Scientist: The target is the catalytic chain of ferredoxin-thioredoxin reductase from Synechocystis sp.: MTSSDTQNNKTLAAMKNFAEQYAKRTDTYFCSDLSVTAVVIEGLARHKEELGSPLCPCRHYEDKEAEVKNTFWNCPCVPMRERKECHCMLFLTPDNDFAGDAQDIPMETLEEVKASMA

The starting nanobody, numbered sequentially rather than by an antibody scheme, is: QVQLQESGGGLVQPGGSLRLSCAASGFTFKYTIMSWVRQAPGEGREWVSSILFNGRLKYYADSVKGRFTIARDNVKNTLYLLMDSLKSDDTAVYYCARNLYGIDRPDSWGQGTQVTVSS

Computed backbone of the complex, before any changes:
């Protein structure tokens, strides 16, 4: 609701659109619980804002700025591009127990999950 | 609402073992990243270990690799830390933490459980 929230929503929308297009392009699916998907997309958006790139939020880094420059863990990370291995459960192959059937997530869902954390 | 309650701490001799537990409620445990962090006297909180959603992926600080094992039971909504080969440097209050939006973003934690390693 602040100007910071408005800027985050533009980046959040961009990360949402990226995730949806990438899932469709790679024949992968979001988690059966879209709240997981929403949390991860928010994490990508926050890293994009803070670091300039969507560094994977589901790993521990000693030096996030160095990892951004290295690019290996910038989403879509090398493991995802090479093996469809997503550590955040954002992009799941159909045989994954946590995979749902959605490749789209409503913006309202992202906003609701974010608001529940306030 | 979100509740995290650690247990299992105590006094042990160097080389000993402990198992910490964290009972979680008020959120969907199996869809969250969980972590252990610790705080030694006079120091800031130090990340110890994290475990992703279904337990397949686990990460450890270098100082504890090979000695500590993180685990989760998504049926019982419980996080564990199995600590072997304990050293005096492991003395700290250990906190169970829920991470939201990434491993670098803890949003909730419990009251902690004291681990003391001394001869």
């Amino acid at each position: 609701m602040t100007s910071s929230d408005t800027q985050n929503n533009k980046t959040l929308a961009a990360m949402k659109n990226f995730a949806e297009q990438y899932a469709k392009r790679t024949d992968t699916y979001f988690c059966s619980d879209l709240s997981v998907t929403a949390v991860v997309i928010e994490g990508l958006a926050r890293h994009k804002e803070e670091l300039g790139s969507p560094l994977c939020p589901c790993r521990h880094y000693e030096d996030k700025e160095a990892e951004v420059k290295n690019t290996f863990w910038n989403c879509p990370c090398v493991p995802m591009r090479e093996r469809k291995e997503c550590h955040c459960m954002l992009f799941l192959t159909p045989d994954n127990d946590f995979a749902g059937d959605a490749q789209d997530i409503p913006m309202e869902t992202l906003e609701e999950v974010k608001a529940s954390m306030a | 609402q979100v509740q995290l309650q650690e247990s299992g701490g105590g006094l042990v001799q160097p080389g000993g073992s402990l198992r910490l537990s964290c009972a979680a409620s008020g959120f969907t445990f199996k869809y969250t990243i969980m972590s252990w962090v610790r705080q030694a006297p006079g120091e800031g909180r130090e990340w110890v270990s994290s475990i992703l959603f279904n337990g397949r992926l686990k990460y450890y600080a270098d100082s504890v690799k090979g000695r500590f094992t993180i685990a989760r039971d998504n049926v019982k909504n419980t996080l564990y830390l199995l600590m072997d080969s304990l050293k005096s440097d492991d003395t700290a209050v250990y906190y169970c933490a829920r991470n939201l939006y990434g491993i670098d973003r803890p949003d909730s934690w419990g009251q902690g459980t004291q681990v003391t390693v001394s001869s």

Colleague: All structures and outcomes here come from computational predictions of the interface, not from measurements.

Scientist: What does p.Asn54Leu do in the binder's CDR2?

Colleague: Asn54 rests against the target's Phe98. The variant ranks higher and becomes the running best. Leucine touches the same ring, and a nonpolar side chain probably suits that aromatic surface better than a polar amide does.

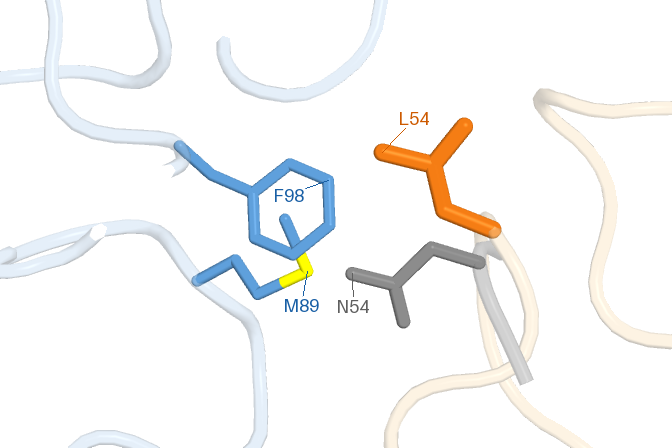
The p.Asn54Leu site, with the old side chain in gray, the new one in orange, and target residues Met89 and Phe98 in blue. These views use one predicted model apiece and draw its polar contacts as dashes; the description keeps to bonds found in a majority of the models.

Scientist: How about p.Ile103Glu in CDR3?

Colleague: Ile103 makes a backbone-to-backbone hydrogen bond with the target's Pro57 and lies against Cys58, Arg59 and His60 in the same loop. This variant comes out far behind in the prediction. Glutamate gives up those contacts, forming salt bridges with the target's Arg46 and Lys64 while approaching the like-charged Glu50. The new charge pairs apparently cannot replace a close fit to the loop.

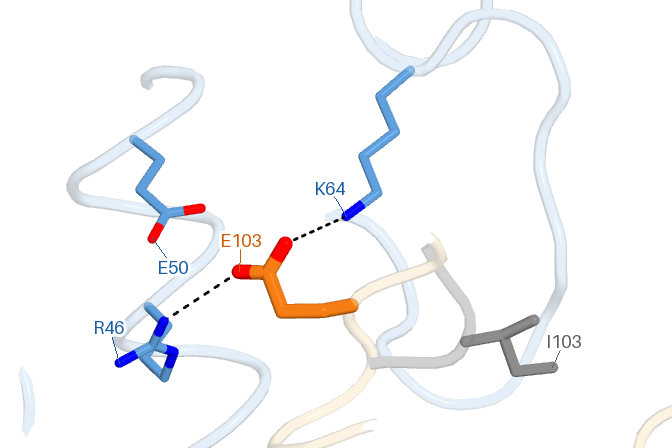
The p.Ile103Glu substitution with target residues Arg46, Glu50 and Lys64.

Scientist: And p.Tyr101Asn, also in CDR3?

Colleague: Tyr101 lies along a target helix, touching Val39, Glu42 and Arg46. The variant ranks far lower. The prediction cannot place it reliably, so there are no new contacts to interpret, though losing the broad ring is a plausible cause.

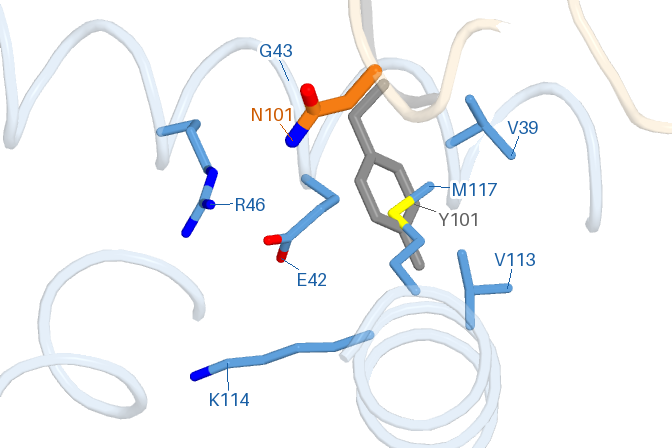
The p.Tyr101Asn site, with target residues including Val39, Glu42 and Arg46.

Scientist: What happens with p.Ile103Tyr?

Colleague: Isoleucine still holds the target loop from Pro57 to His60. With tyrosine, the design falls far behind the running best. Its pose is too uncertain to read, and I can only suggest that a bulky ring fits this spot poorly.

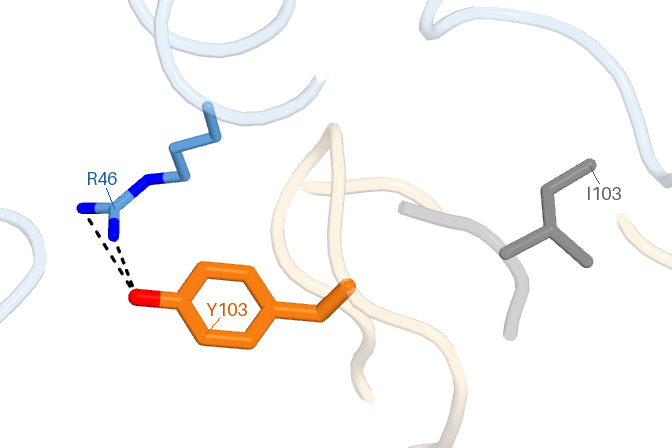
The p.Ile103Tyr substitution with target residue Arg46.

Scientist: Back in CDR2, what about p.Phe53Met?

Colleague: In the running best, Phe53 sits on the target's helical Val36, Val39 and Val40. Methionine comes out far ahead and is carried forward. It keeps Val36 and Val39, while the binder's Leu52 gains the target's Cys88. The binder's Tyr31 shifts from the target's Asp33 to Val113 and Ser116, and binder Tyr59 loses its hydrogen bond to target His87. A flexible nonpolar chain may settle among the valines more easily than a rigid ring.

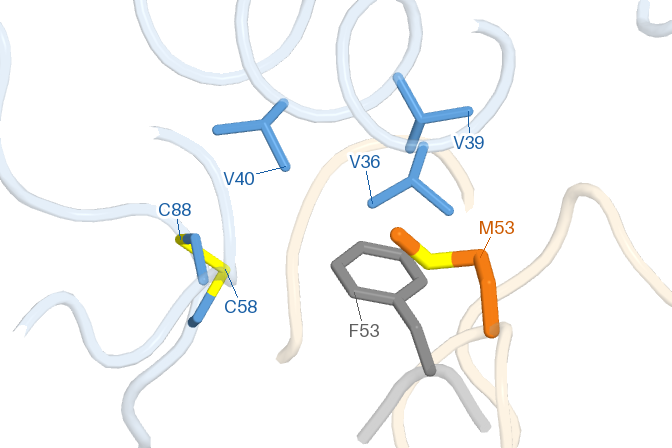
The p.Phe53Met site with target residues Val36, Val39, Val40, Cys58 and Cys88.

Scientist: How does p.Tyr101Phe fare?

Colleague: Tyr101 now touches the target's Met117 as well as Val39, Glu42 and Arg46. The ranking hardly moves, so tyrosine stays. Phenylalanine keeps the same partners, and the binder's Thr32 also reaches Met117. This suggests that the ring matters more than its hydroxyl.

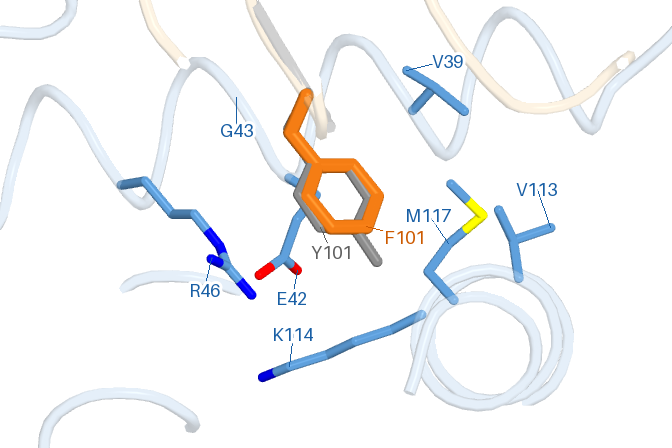
The p.Tyr101Phe site, with target residues including Val39, Glu42, Arg46 and Met117.

Scientist: What about p.Arg56Trp in CDR2?

Colleague: Arg56 leans on the target's Phe98. The variant ranks about level and is not kept. Tryptophan hydrogen-bonds to the backbone of the target's His87 and touches Met89, Leu92, Asn96 and Phe98. Meanwhile, the binder's Tyr31 leaves the target's Val113, Ser116 and Met117 for Asp33 and Val36. The contacts don't explain why the wider footprint brings no gain.

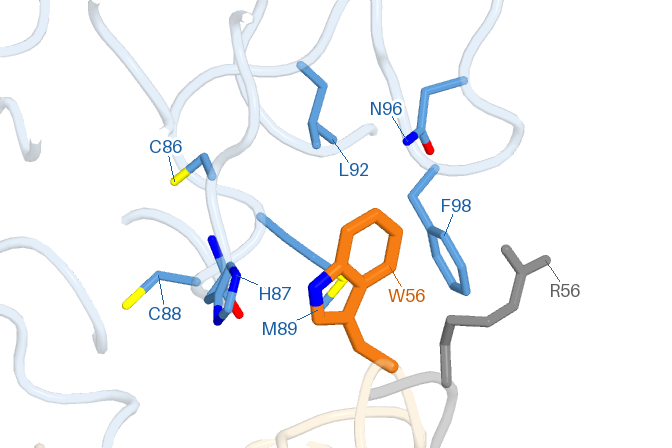
The p.Arg56Trp site, with target residues including His87, Met89, Leu92, Asn96 and Phe98.

Scientist: And p.Arg56Met?

Colleague: This again replaces the arginine beside the target's Phe98. It ranks slightly higher, making it the running best. Methionine touches the target's Val36, Met89 and Phe98, and the binder's Tyr31 returns to Asp33, much as it does with tryptophan. A slim, uncharged chain may fit this nonpolar patch a little better than either arginine or a large ring.

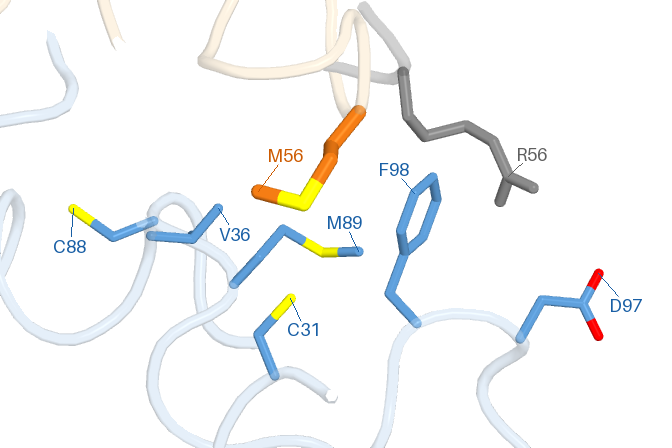
The p.Arg56Met site, with target residues including Val36, Met89 and Phe98.

Scientist: What does p.Tyr31Lys do in CDR1?

Colleague: Tyr31 hydrogen-bonds to the target's Asp33 and touches both it and Ser35. The two designs come out about even, so tyrosine remains. Lysine keeps only Ser35, with no salt bridge to Asp33, and the binder's Thr32 gains the target's Met117. Since Tyr31 also changes partners between variants, it seems unlikely to be an anchor.

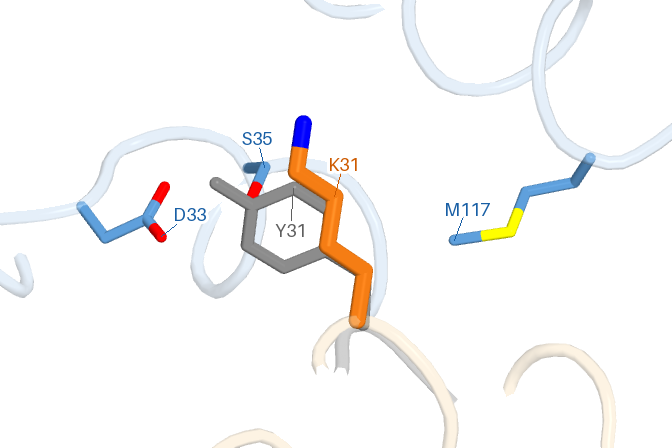
The p.Tyr31Lys substitution with target residues Asp33, Ser35 and Met117.

Scientist: How about p.Asp104Tyr in CDR3?

Colleague: Asp104 forms a hydrogen bond with the target's His47 and a salt bridge with its Lys64. Tyrosine puts the design far behind in the prediction. It touches and hydrogen-bonds to Lys64, but the charge pair and the His47 bond are gone. The binder's Leu52, Tyr59 and Tyr101 also lose some packing. A neutral hydrogen bond is probably a poor replacement for a compact carboxylate here.

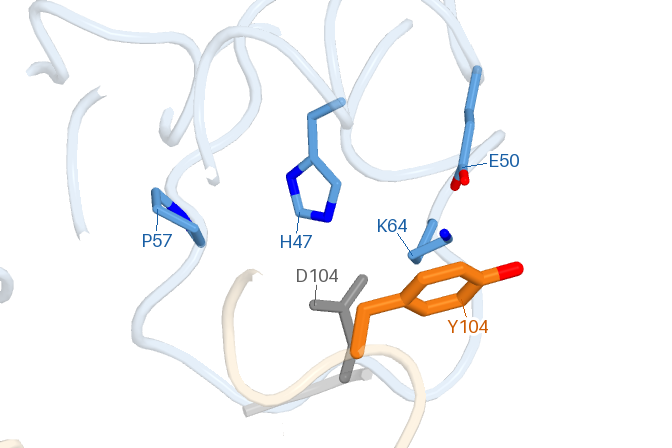
The p.Asp104Tyr site with target residues His47, Glu50, Pro57 and Lys64.

Scientist: And p.Asp104Met?

Colleague: The same aspartate, paired with the target's His47 and Lys64, is replaced. This variant also ranks far lower. Methionine touches both residues but makes neither polar interaction. Together, these substitutions suggest that filling the space is not enough without the negative charge.

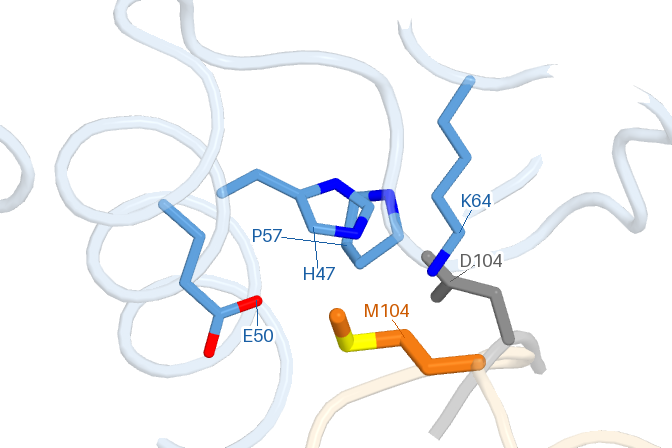
The p.Asp104Met site with target residues His47, Glu50, Pro57 and Lys64.

Scientist: What does p.Tyr101Asn do now that the binder has Met53 and Met56?

Colleague: The tyrosine spans the target's Val39, Glu42, Arg46 and Met117. Once more, asparagine comes out far behind. This time it can be placed, touching the target's Glu42, Gly43, Arg46 and Met117 but missing Val39. The binder's Asp104 also trades its His47 bond and Lys64 salt bridge for hydrogen bonds to the target's His60 and Tyr61 backbone. An aromatic ring may both cover Val39 and help hold CDR3 in position.

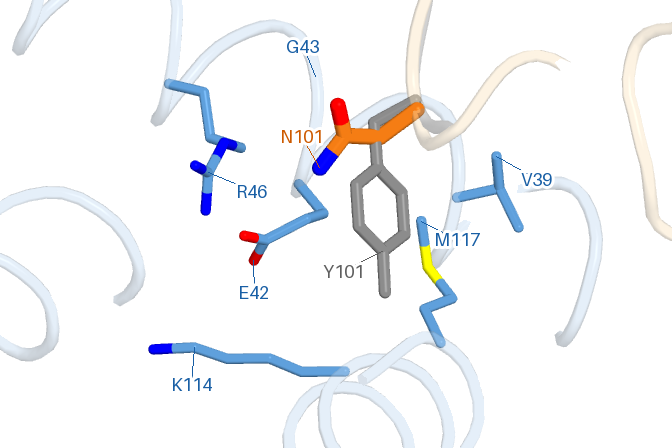
The p.Tyr101Asn site, with target residues including Val39, Glu42, Gly43, Arg46 and Met117.

Scientist: What about p.Leu57Asn in CDR2?

Colleague: Leu57 contacts the target's His87 and Met89. The ranking is essentially unchanged, and leucine is retained. Asparagine keeps only Met89, and the binder's Tyr59 stops packing against His87, so those lost contacts appear to contribute little.

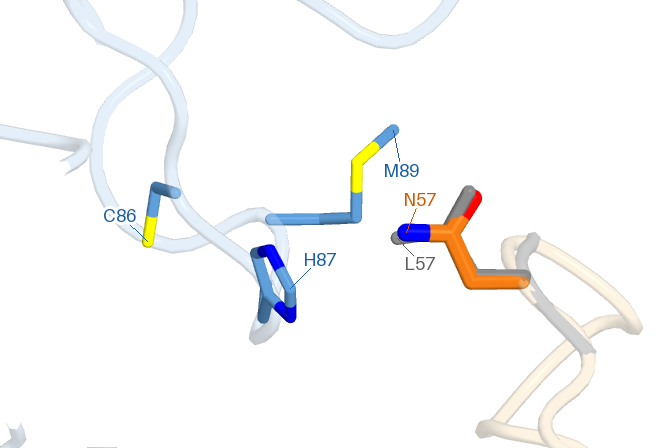
The p.Leu57Asn substitution with target residues Cys86, His87 and Met89.

Scientist: And p.Ile103Leu in CDR3?

Colleague: Ile103 has its backbone bond to the target's Pro57 and rests on Cys58, Arg59 and His60. Leucine ranks about the same, so isoleucine stays. All those contacts survive, unlike with glutamate. The loop seems to accept an aliphatic side chain of this size with either branching pattern.

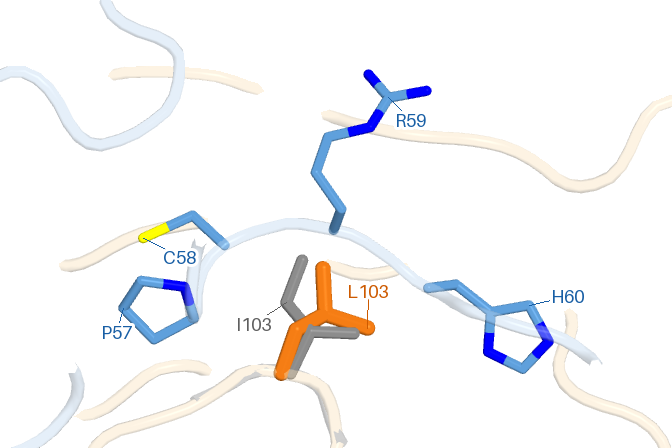
The p.Ile103Leu site with target residues Pro57, Cys58, Arg59 and His60.

Scientist: Which design is best overall?

Colleague: The one carrying p.Phe53Met, p.Asn54Leu and p.Arg56Met. It ranks far higher than the start, and its interface is predicted with confidence. Its sequence is: QVQLQESGGGLVQPGGSLRLSCAASGFTFKYTIMSWVRQAPGEGREWVSSILMLGMLKYYADSVKGRFTIARDNVKNTLYLLMDSLKSDDTAVYYCARNLYGIDRPDSWGQGTQVTVSS

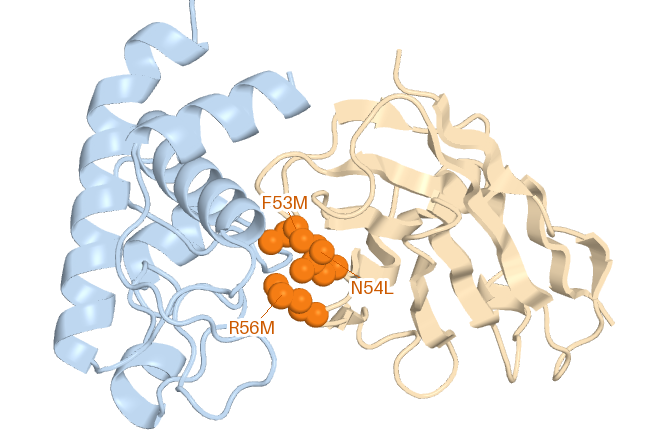
The final complex, with the target in pale blue, the binder in pale orange, and the side chains that differ from the start as orange spheres.

Scientist: So what does this target want from a binder?

Colleague: In CDR3, the predictions favor an aromatic ring at 101 against the target's Val39, Glu42 and Arg46, isoleucine or leucine at 103 along the target's Pro57 to His60 loop, and aspartate at 104 facing its His47 and Lys64. These positions appear to carry the interface. The binder's Trp47 on target His60 and the salt bridge from binder Arg105 to target Glu50 are present too, but no variant tests them.

In CDR2, they favor nonpolar, nonaromatic side chains, methionine at 53 and 56 and leucine at 54, over the target's Val36, Val39, Met89 and Phe98. Binder positions 31 and 57 look more tolerant, on the evidence of one substitution each. The predictions argue against a small polar residue at 101, an acid or a bulky ring at 103, and a larger neutral residue at 104, and extra contacts alone do not ensure a higher rank.